A glutamate stands among nonpolar side chains on a largely helical surface of the K-box domain-containing protein from Solanum chilense, the target of the antibody Fv examined here. Structures and outcomes alike were computed rather than measured, with each edit judged by how a structure prediction model scored the interface.

Target sequence: MDPATTERLSQINQRILNVENERRERQQKLHAFLEHVPAVFPELVEQRIQQLLNQIQTLEEEGRTLSRDKEDLIVRMAFRIRGGNN

Starting design: VH: QVQLVQSGAEVKKPGSSVKVSCKASGGTSGIQIISWVRQAPGQGLEWMGWILIQLGITNYAQKFQGRVIITADESSNTAYMELNSLKSEDTAVYYCAKLLTRSDYYPDPSASFAHLIWGQGTMVTVSS VL: DIVLTQTPLSLPVSLGDQASISCRSSQSLLYSNGESLLHWYLQKPGQSPKLLIYKASNRFSGVPDRFSGSGSGTDFTLKISRVEAEDLGVYFCSQRLRGFRATFGAGTKLELK

Predicted structure:
Amino acid sequence: MDPATTERLSQINQRILNVENERRERQQKLHAFLEHVPAVFPELVEQRIQQLLNQIQTLEEEGRTLSRDKEDLIVRMAFRIRGGNN
Amino acid sequence: QVQLVQSGAEVKKPGSSVKVSCKASGGTSGIQIISWVRQAPGQGLEWMGWILIQLGITNYAQKFQGRVIITADESSNTAYMELNSLKSEDTAVYYCAKLLTRSDYYPDPSASFAHLIWGQGTMVTVSS
Amino acid sequence: DIVLTQTPLSLPVSLGDQASISCRSSQSLLYSNGESLLHWYLQKPGQSPKLLIYKASNRFSGVPDRFSGSGSGTDFTLKISRVEAEDLGVYFCSQRLRGFRATFGAGTKLELK
Repeated sequence: MDPATTERLSQINQRILNVENERRERQQKLHAFLEHVPAVFPELVEQRIQQLLNQIQTLEEEGRTLSRDKEDLIVRMAFRIRGGNN
Repeated sequence: QVQLVQSGAEVKKPGSSVKVSCKASGGTSGIQIISWVRQAPGQGLEWMGWILIQLGITNYAQKFQGRVIITADESSNTAYMELNSLKSEDTAVYYCAKLLTRSDYYPDPSASFAHLIWGQGTMVTVSS
Repeated sequence: DIVLTQTPLSLPVSLGDQASISCRSSQSLLYSNGESLLHWYLQKPGQSPKLLIYKASNRFSGVPDRFSGSGSGTDFTLKISRVEAEDLGVYFCSQRLRGFRATFGAGTKLELK
């Protein structure tokens, strides 16, 4: 396995972990907010909930893209290894 | 306008389970919080729990913790309430109610987060 | 947590009478904006509850002006100036100060003498 491919796989793995941690943090914030709605104007409450929902959806999409990129890289690596044994 | 339509009446034996559905229509953008409330014959209203449909986040009243399961299907905008280990005292009308938000309520946004729209109710009778 | 106590539990009236229903909260229902988050519903026989008054004193759209709400903090009153037949049923006060859990008073049955 060439060093550049190994480094790219490591970078993708780190980004996947970071994205999942950010997603989990946002979901925890939303859950806590839903349990203890602060005494503020209703429109600000609605805006905050929608903001967190949007952030969670964006992180979920980014995670799916990274997982696809990782899978594609692993498949390409497997073909190189098999072809090299010829 | 928001409407909530619930599944039909059910007769159940003690020890069994019931699952009531609640389909929301007419206001699907924005925040979707559905609550479940029951009313025993001749008695008041008792809150059971709520669900945020978009993420399946739930909160249950302590009295029902362990016996109630609230779920949702976002694609059909439908919430479900399942009550297990039924007893005769669970005989009641079960209501779903949707919390109206500013996106749901054009004529008077000052009523947002104050107003529940109620389904028609589902009678569940538990008898031997 | 927050308990709502309604009085009376039964209120017999004649048509045309004035009616008054009390709701007392175990905790203040004042929100940060100075509004009291106490709401009134009417449940007619065989029907689901319908909103009458929100935030203590605001009549919901389509509610006749013979209905009025008053009070702030912990002590609230619903008044009907001249009771009509369609006003008969059970009146509930309700609150949702924190989170999305609502609590309800036990109800006041408005019925003919």

Numbering runs sequentially along each chain and follows no antibody scheme.

## Mutant 1

Heavy-chain L52T/I57S changed two CDR-H2 residues. The leucine had grazed target L30, L34 and L53, while the isoleucine rested on L30 and H31. The pair was predicted to impair binding, and the starting design remained the current lead. No reliable pose emerged, perhaps because small polar side chains covered these leucines poorly.

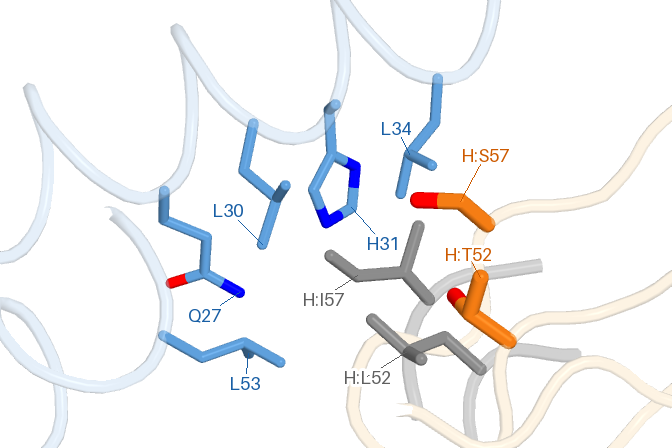
Heavy-chain L52T/I57S near target L30, H31, L34 and L53, with old side chains gray, new ones orange and target residues blue. The close-ups each come from a single predicted structure, whose polar contacts are dashed; the text counts only contacts that most of the models share.

## Mutant 2

Heavy-chain S103K replaced a CDR-H3 serine whose backbone hydrogen-bonded to target E46, and light-chain G99Y a CDR-L3 glycine that skimmed target L34, E35 and V37. Predicted binding hardly changed, and neither edit was kept. The tyrosine lay across target V37, P38, A39, P42 and V45, but several contacts with E46 disappeared, possibly cancelling that gain.

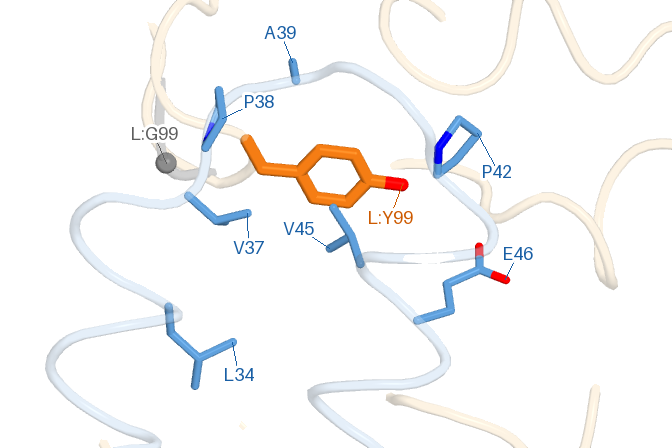
Light-chain G99Y with target V37, P38, A39, P42 and V45.

## Mutant 3

Heavy-chain S112R altered a CDR-H3 serine that brushed target P42. Light-chain Y31L replaced a CDR-L1 tyrosine that lay on target P38, A39 and V40 and hydrogen-bonded to that loop's backbone. A better predicted binder, this mutant became the current lead. The leucine settled against target V40 and F41, whereas the arginine found no lasting partner. An aliphatic group may have suited the nonpolar loop, although neither edit was tested alone.

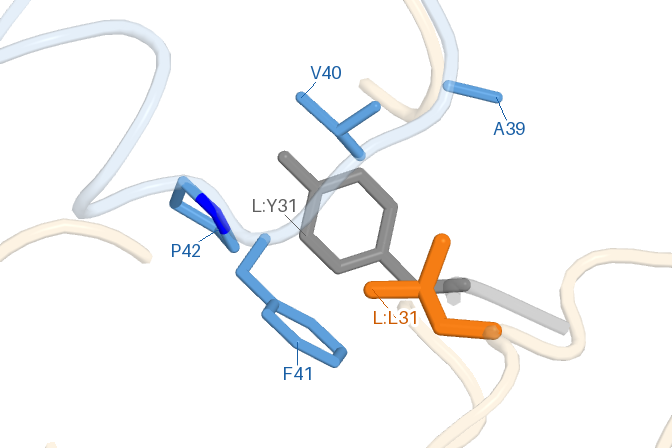
Light-chain Y31L beside target V40 and F41, with the old binder laid onto the new pose.

## Mutant 4

Heavy-chain S110D changed a CDR-H3 residue without stable contacts, and light-chain G99N the glycine bordering target V37. Together they were expected to hurt and were dropped. The asparagine hydrogen-bonded to the backbone of target E35, while light-chain R98 left target A39. Added negative charge may have been unwelcome at this glutamate-rich site.

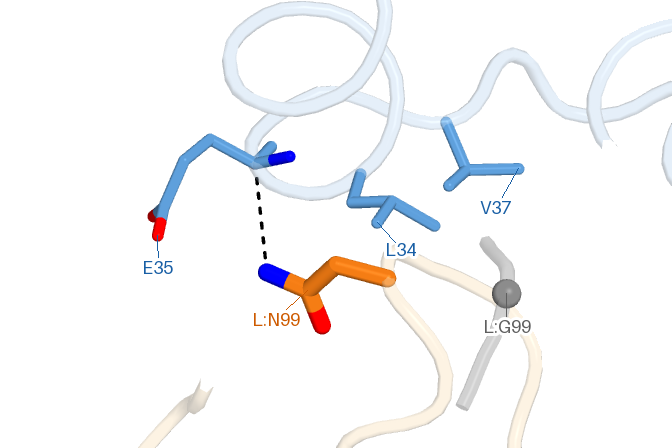
Light-chain G99N with target L34, E35 and V37.

## Mutant 5

Heavy-chain Q54N, at a CDR-H2 position grazing target L53, accompanied light-chain L31Y/R98P, where leucine had contacted target V40 and F41 and arginine target A39. The mutant was far inferior by the score. Although the asparagine pressed against target L53, the tyrosine only brushed V40 and the proline V37, suggesting a looser hold on the target loop.

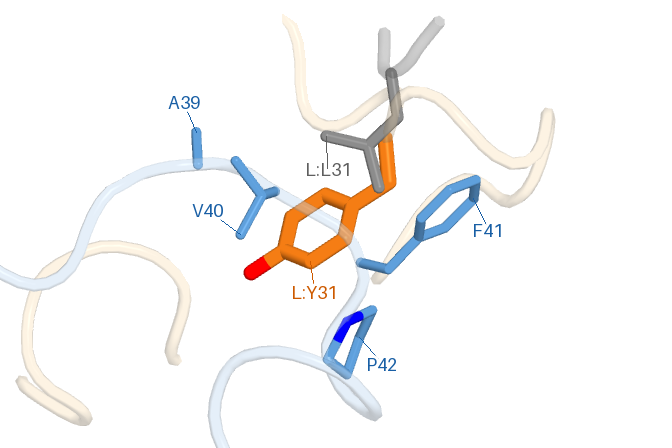
Light-chain L31Y with target A39, V40, F41 and P42.

## Mutant 6

Heavy-chain I33D/L52S was combined with light-chain G99S. The CDR-H1 isoleucine had lacked stable contacts, the leucine lightly touched target L30, L34 and L53, and the glycine skimmed V37. These edits were predicted to impair binding severely. The complex could not be placed reliably, so a cost from bringing polar groups toward the leucine patch remained a conjecture.

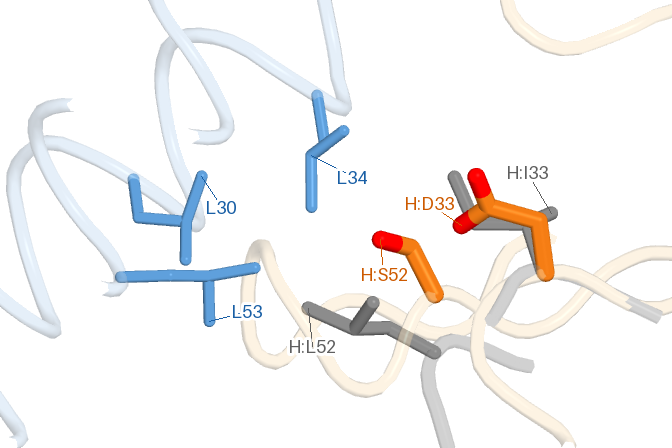
Heavy-chain I33D/L52S laid onto the earlier design's pose, near target L30, L34 and L53.

## Mutant 7

Heavy-chain L55F enlarged a CDR-H2 residue seated on target Q27, L53 and I56, while light-chain G99R replaced the glycine beside target V37. The result was a much poorer predicted binder. With no dependable pose, crowding by either larger side chain was plausible but unconfirmed.

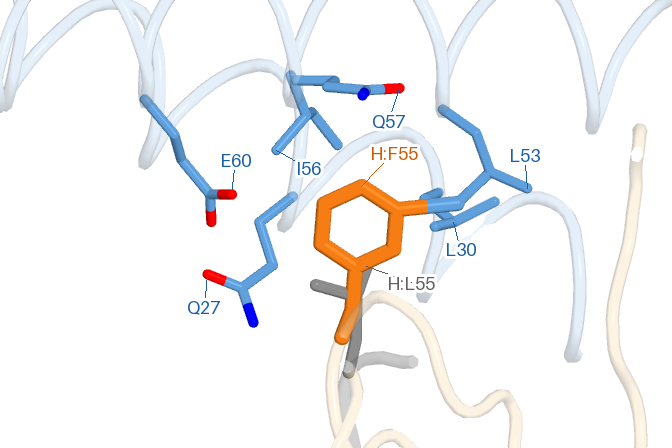
Heavy-chain L55F with target Q27, L30, L53 and I56.

## Mutant 8

Light-chain L31Y/N33K changed CDR-L1, where both old residues had contacted target F41 and the leucine also V40. The pair was expected to hurt, leaving the current lead unchanged. The tyrosine lay on target A39 and V40, and the lysine engaged nothing consistently. Heavy-chain R112 gained a salt bridge to target E43, apparently too little to offset contacts lost at Q27, L34, F41 and E46.

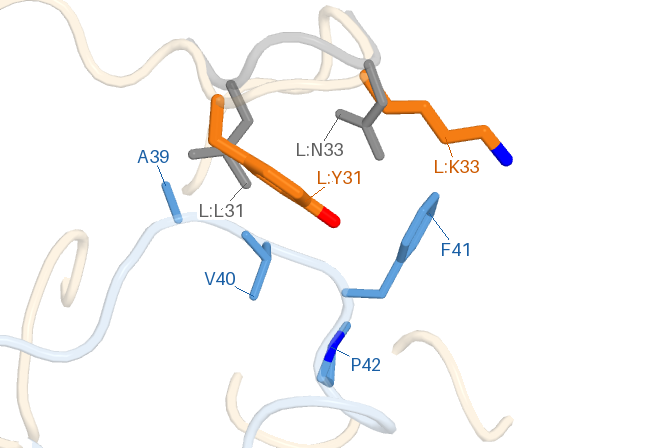
Light-chain L31Y/N33K near target A39, V40 and F41, with the old binder laid onto the new pose.

## Mutant 9

Heavy-chain L55V shortened the residue on target Q27, L53 and I56, and light-chain F100W enlarged a CDR-L3 ring resting on target L34 and I49. The combination was predicted to improve binding and became the current lead. Valine retained target L53 and I56, and its backbone hydrogen-bonded to Q27. Tryptophan covered target L34 and V37, while heavy-chain R112 closed onto target P42 and E43. Jointly, the edits may have seated the antibody more snugly, despite losing contact with target F41.

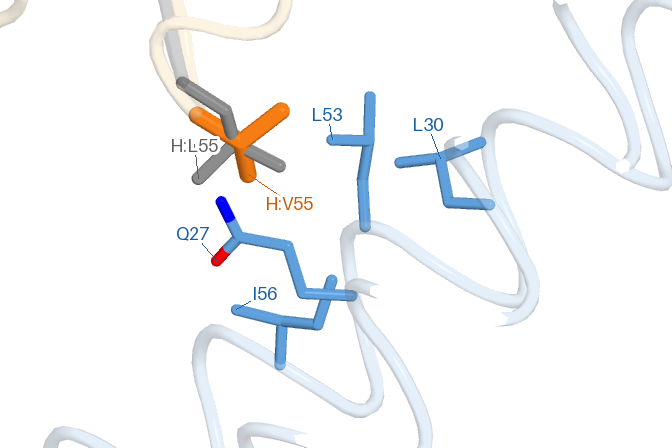
Heavy-chain L55V with target Q27, L30, L53 and I56.

## Mutant 10

Heavy-chain I57Q/R112Q came with light-chain L97V. The isoleucine had covered target L30, H31 and L34, the arginine formed salt bridges with E43 and E46, and the CDR-L3 leucine grazed A39. By the score, the mutant was greatly inferior. Heavy-chain Q57 hydrogen-bonded to target H31, but the other new residues made no lasting contact, and heavy-chain V55 left target L53 and I56. Losing both charge pairing and nonpolar burial probably outweighed the new bonds.

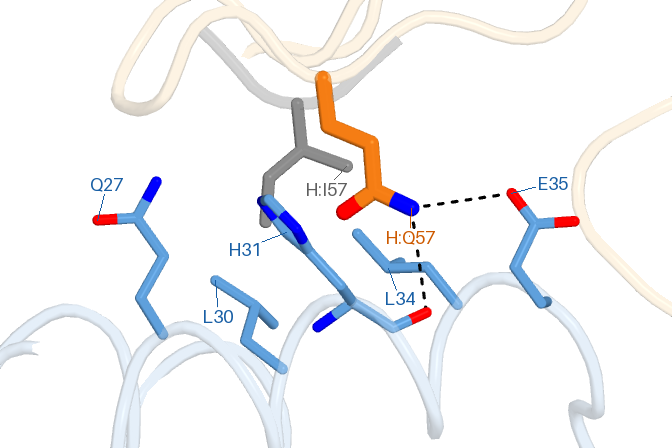
Heavy-chain I57Q with target L30, H31 and L34.

## Mutant 11

Heavy-chain I57L/T101N changed the same isoleucine on target L30, H31 and L34, along with a CDR-H3 threonine brushing target E46. The edits were expected to hurt considerably. Leucine reached target Q27 in place of L34, asparagine still only grazed E46, and light-chain W100 lost target V37. Side-chain branching may have mattered, though these modest shifts did not fully explain so large a drop.

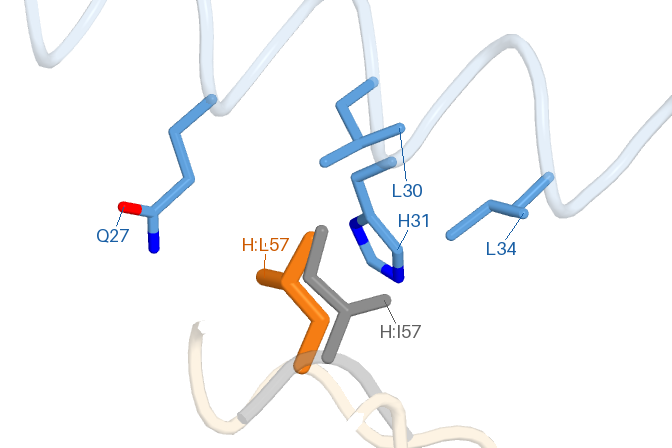
Heavy-chain I57L with target Q27, L30, H31 and L34.

## Mutant 12

Heavy-chain I31R/P109L replaced a CDR-H1 isoleucine lying on target E46 and I49 and a CDR-H3 proline skimming P42. Light-chain L31M changed the leucine then on target A39 and V40. A far poorer predicted binder resulted. No trustworthy pose was available to show which edit was responsible.

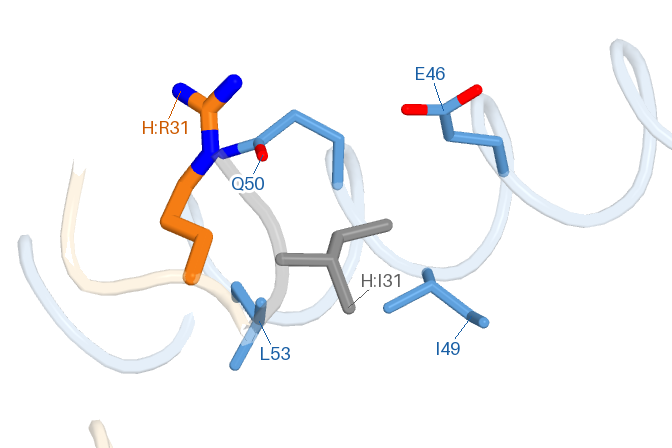
Heavy-chain I31R with target E46, I49, Q50 and L53.

## Mutant 13

Heavy-chain I53L/L116A altered CDR-H2 and CDR-H3 residues without stable target contacts, while light-chain G99N replaced the glycine grazing target L34 and V37. The set was expected to help and was carried forward as the current lead. The asparagine hydrogen-bonded to the backbone of target E35 and V37. The edited heavy-chain residues stayed off the target, but heavy-chain L52 and T101 settled onto target L53 and E46, respectively. Since G99N also appeared in the inferior mutant 4, any benefit seemingly depended on the surrounding sequence.

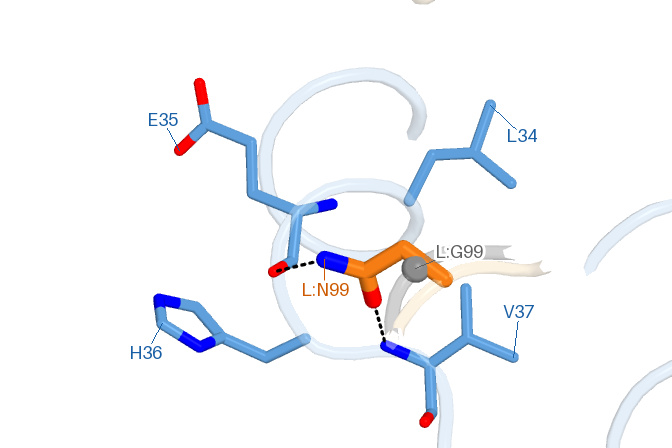
Light-chain G99N with target L34, E35, H36 and V37.

## Mutant 14

Heavy-chain L52F/R102H was joined by light-chain N99Q. The leucine had rested on target L30 and L53, the CDR-H3 arginine lay against E46 and bonded to it through its own backbone, and the asparagine held the backbone of E35 and V37. The score was essentially unchanged, so the current lead stood. Phenylalanine added target I49 and histidine a hydrogen bond to E46, but glutamine lost the V37 bond, suggesting that gains and losses balanced.

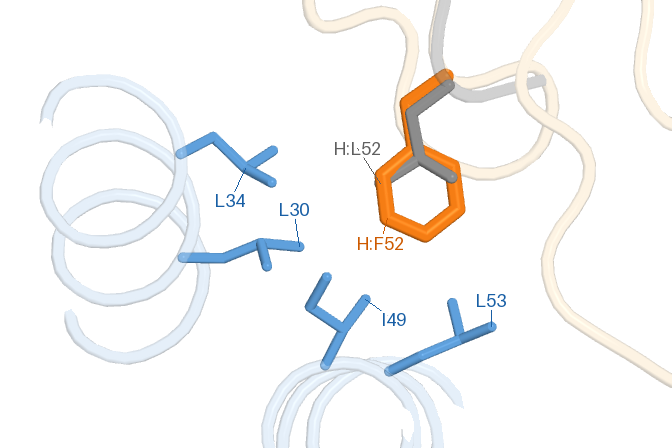
Heavy-chain L52F with target L30, L34, I49 and L53.

## Mutant 15

Heavy-chain L52G/R102K removed the side chain on target L30 and L53 and exchanged the arginine at target E46 for lysine. This was predicted to impair binding sharply, and no credible pose remained. Because lysine preserved the charge, losing the leucine seemed the likelier cause, in keeping with mutants 1 and 6.

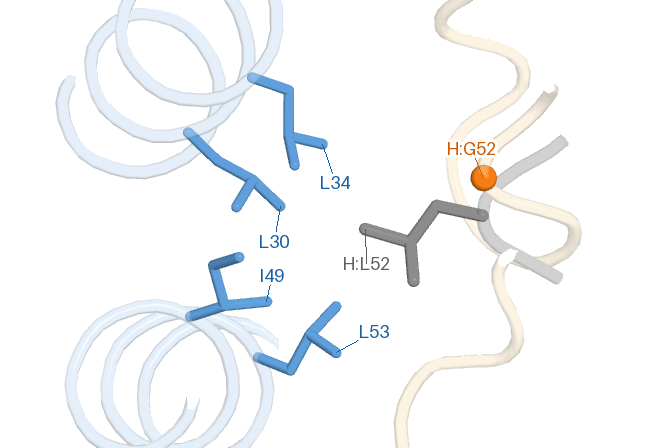
Heavy-chain L52G with target L30, L34, I49 and L53.

## Mutant 16

Heavy-chain V55W/R102H/S110Y replaced the valine on target L53 and I56, the arginine on E46 and a serine brushing P42. The mutant was far inferior by the score and could not be positioned reliably. As the histidine had been tolerated in mutant 14, suspicion fell on the larger rings, particularly the tryptophan, which echoed mutant 7.

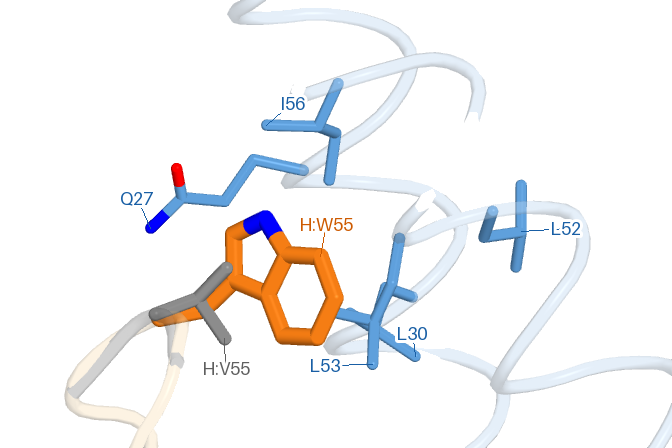
Heavy-chain V55W laid onto the earlier design's pose, near target Q27, L30, L53 and I56.

## The resulting interface

The best design was mutant 13, a far better predicted binder than the start. It carried heavy-chain I53L/L55V/S112R/L116A and light-chain Y31L/G99N/F100W.

Final design: VH: QVQLVQSGAEVKKPGSSVKVSCKASGGTSGIQIISWVRQAPGQGLEWMGWILLQVGITNYAQKFQGRVIITADESSNTAYMELNSLKSEDTAVYYCAKLLTRSDYYPDPSARFAHAIWGQGTMVTVSS VL: DIVLTQTPLSLPVSLGDQASISCRSSQSLLLSNGESLLHWYLQKPGQSPKLLIYKASNRFSGVPDRFSGSGSGTDFTLKISRVEAEDLGVYFCSQRLRNWRATFGAGTKLELK

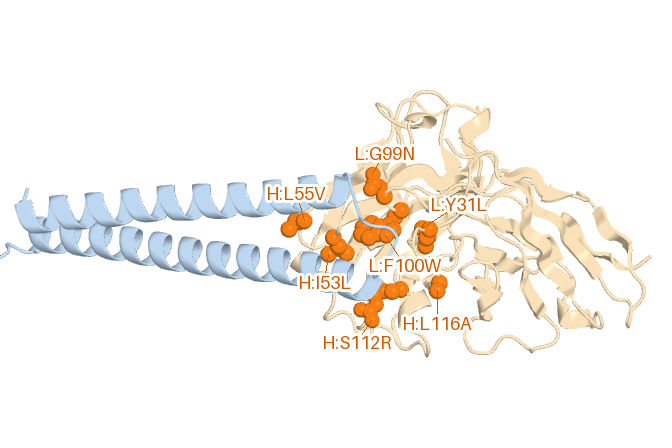
The final complex, with the target pale blue, the binder pale orange and side chains differing from the start as orange spheres.

Because edits always came in groups, preferences at single positions remained inferences. The predictions favored nonpolar cover for target L30, L34, I49, L53 and I56, supplied by heavy-chain I31, W50, L52, V55 and I57 and light-chain W100. The favored heavy-chain residues were a sizeable hydrophobe such as leucine or phenylalanine at 52, compact valine at 55 and isoleucine at 57. The glutamate amid this surface, target E46, was best met by a salt bridge from heavy-chain R112 and a backbone hydrogen bond from heavy-chain R102, with heavy-chain F113 alongside. Along the target loop, the predictions favored light-chain L31 against A39 and V40 and, in this background, a short amide at light-chain 99 to bond with the target backbone.

The predictions disfavored designs with small or polar residues at heavy-chain 52, aromatic rings at 55, or replacements for heavy-chain I57 or R112, as well as those restoring tyrosine at light-chain 31.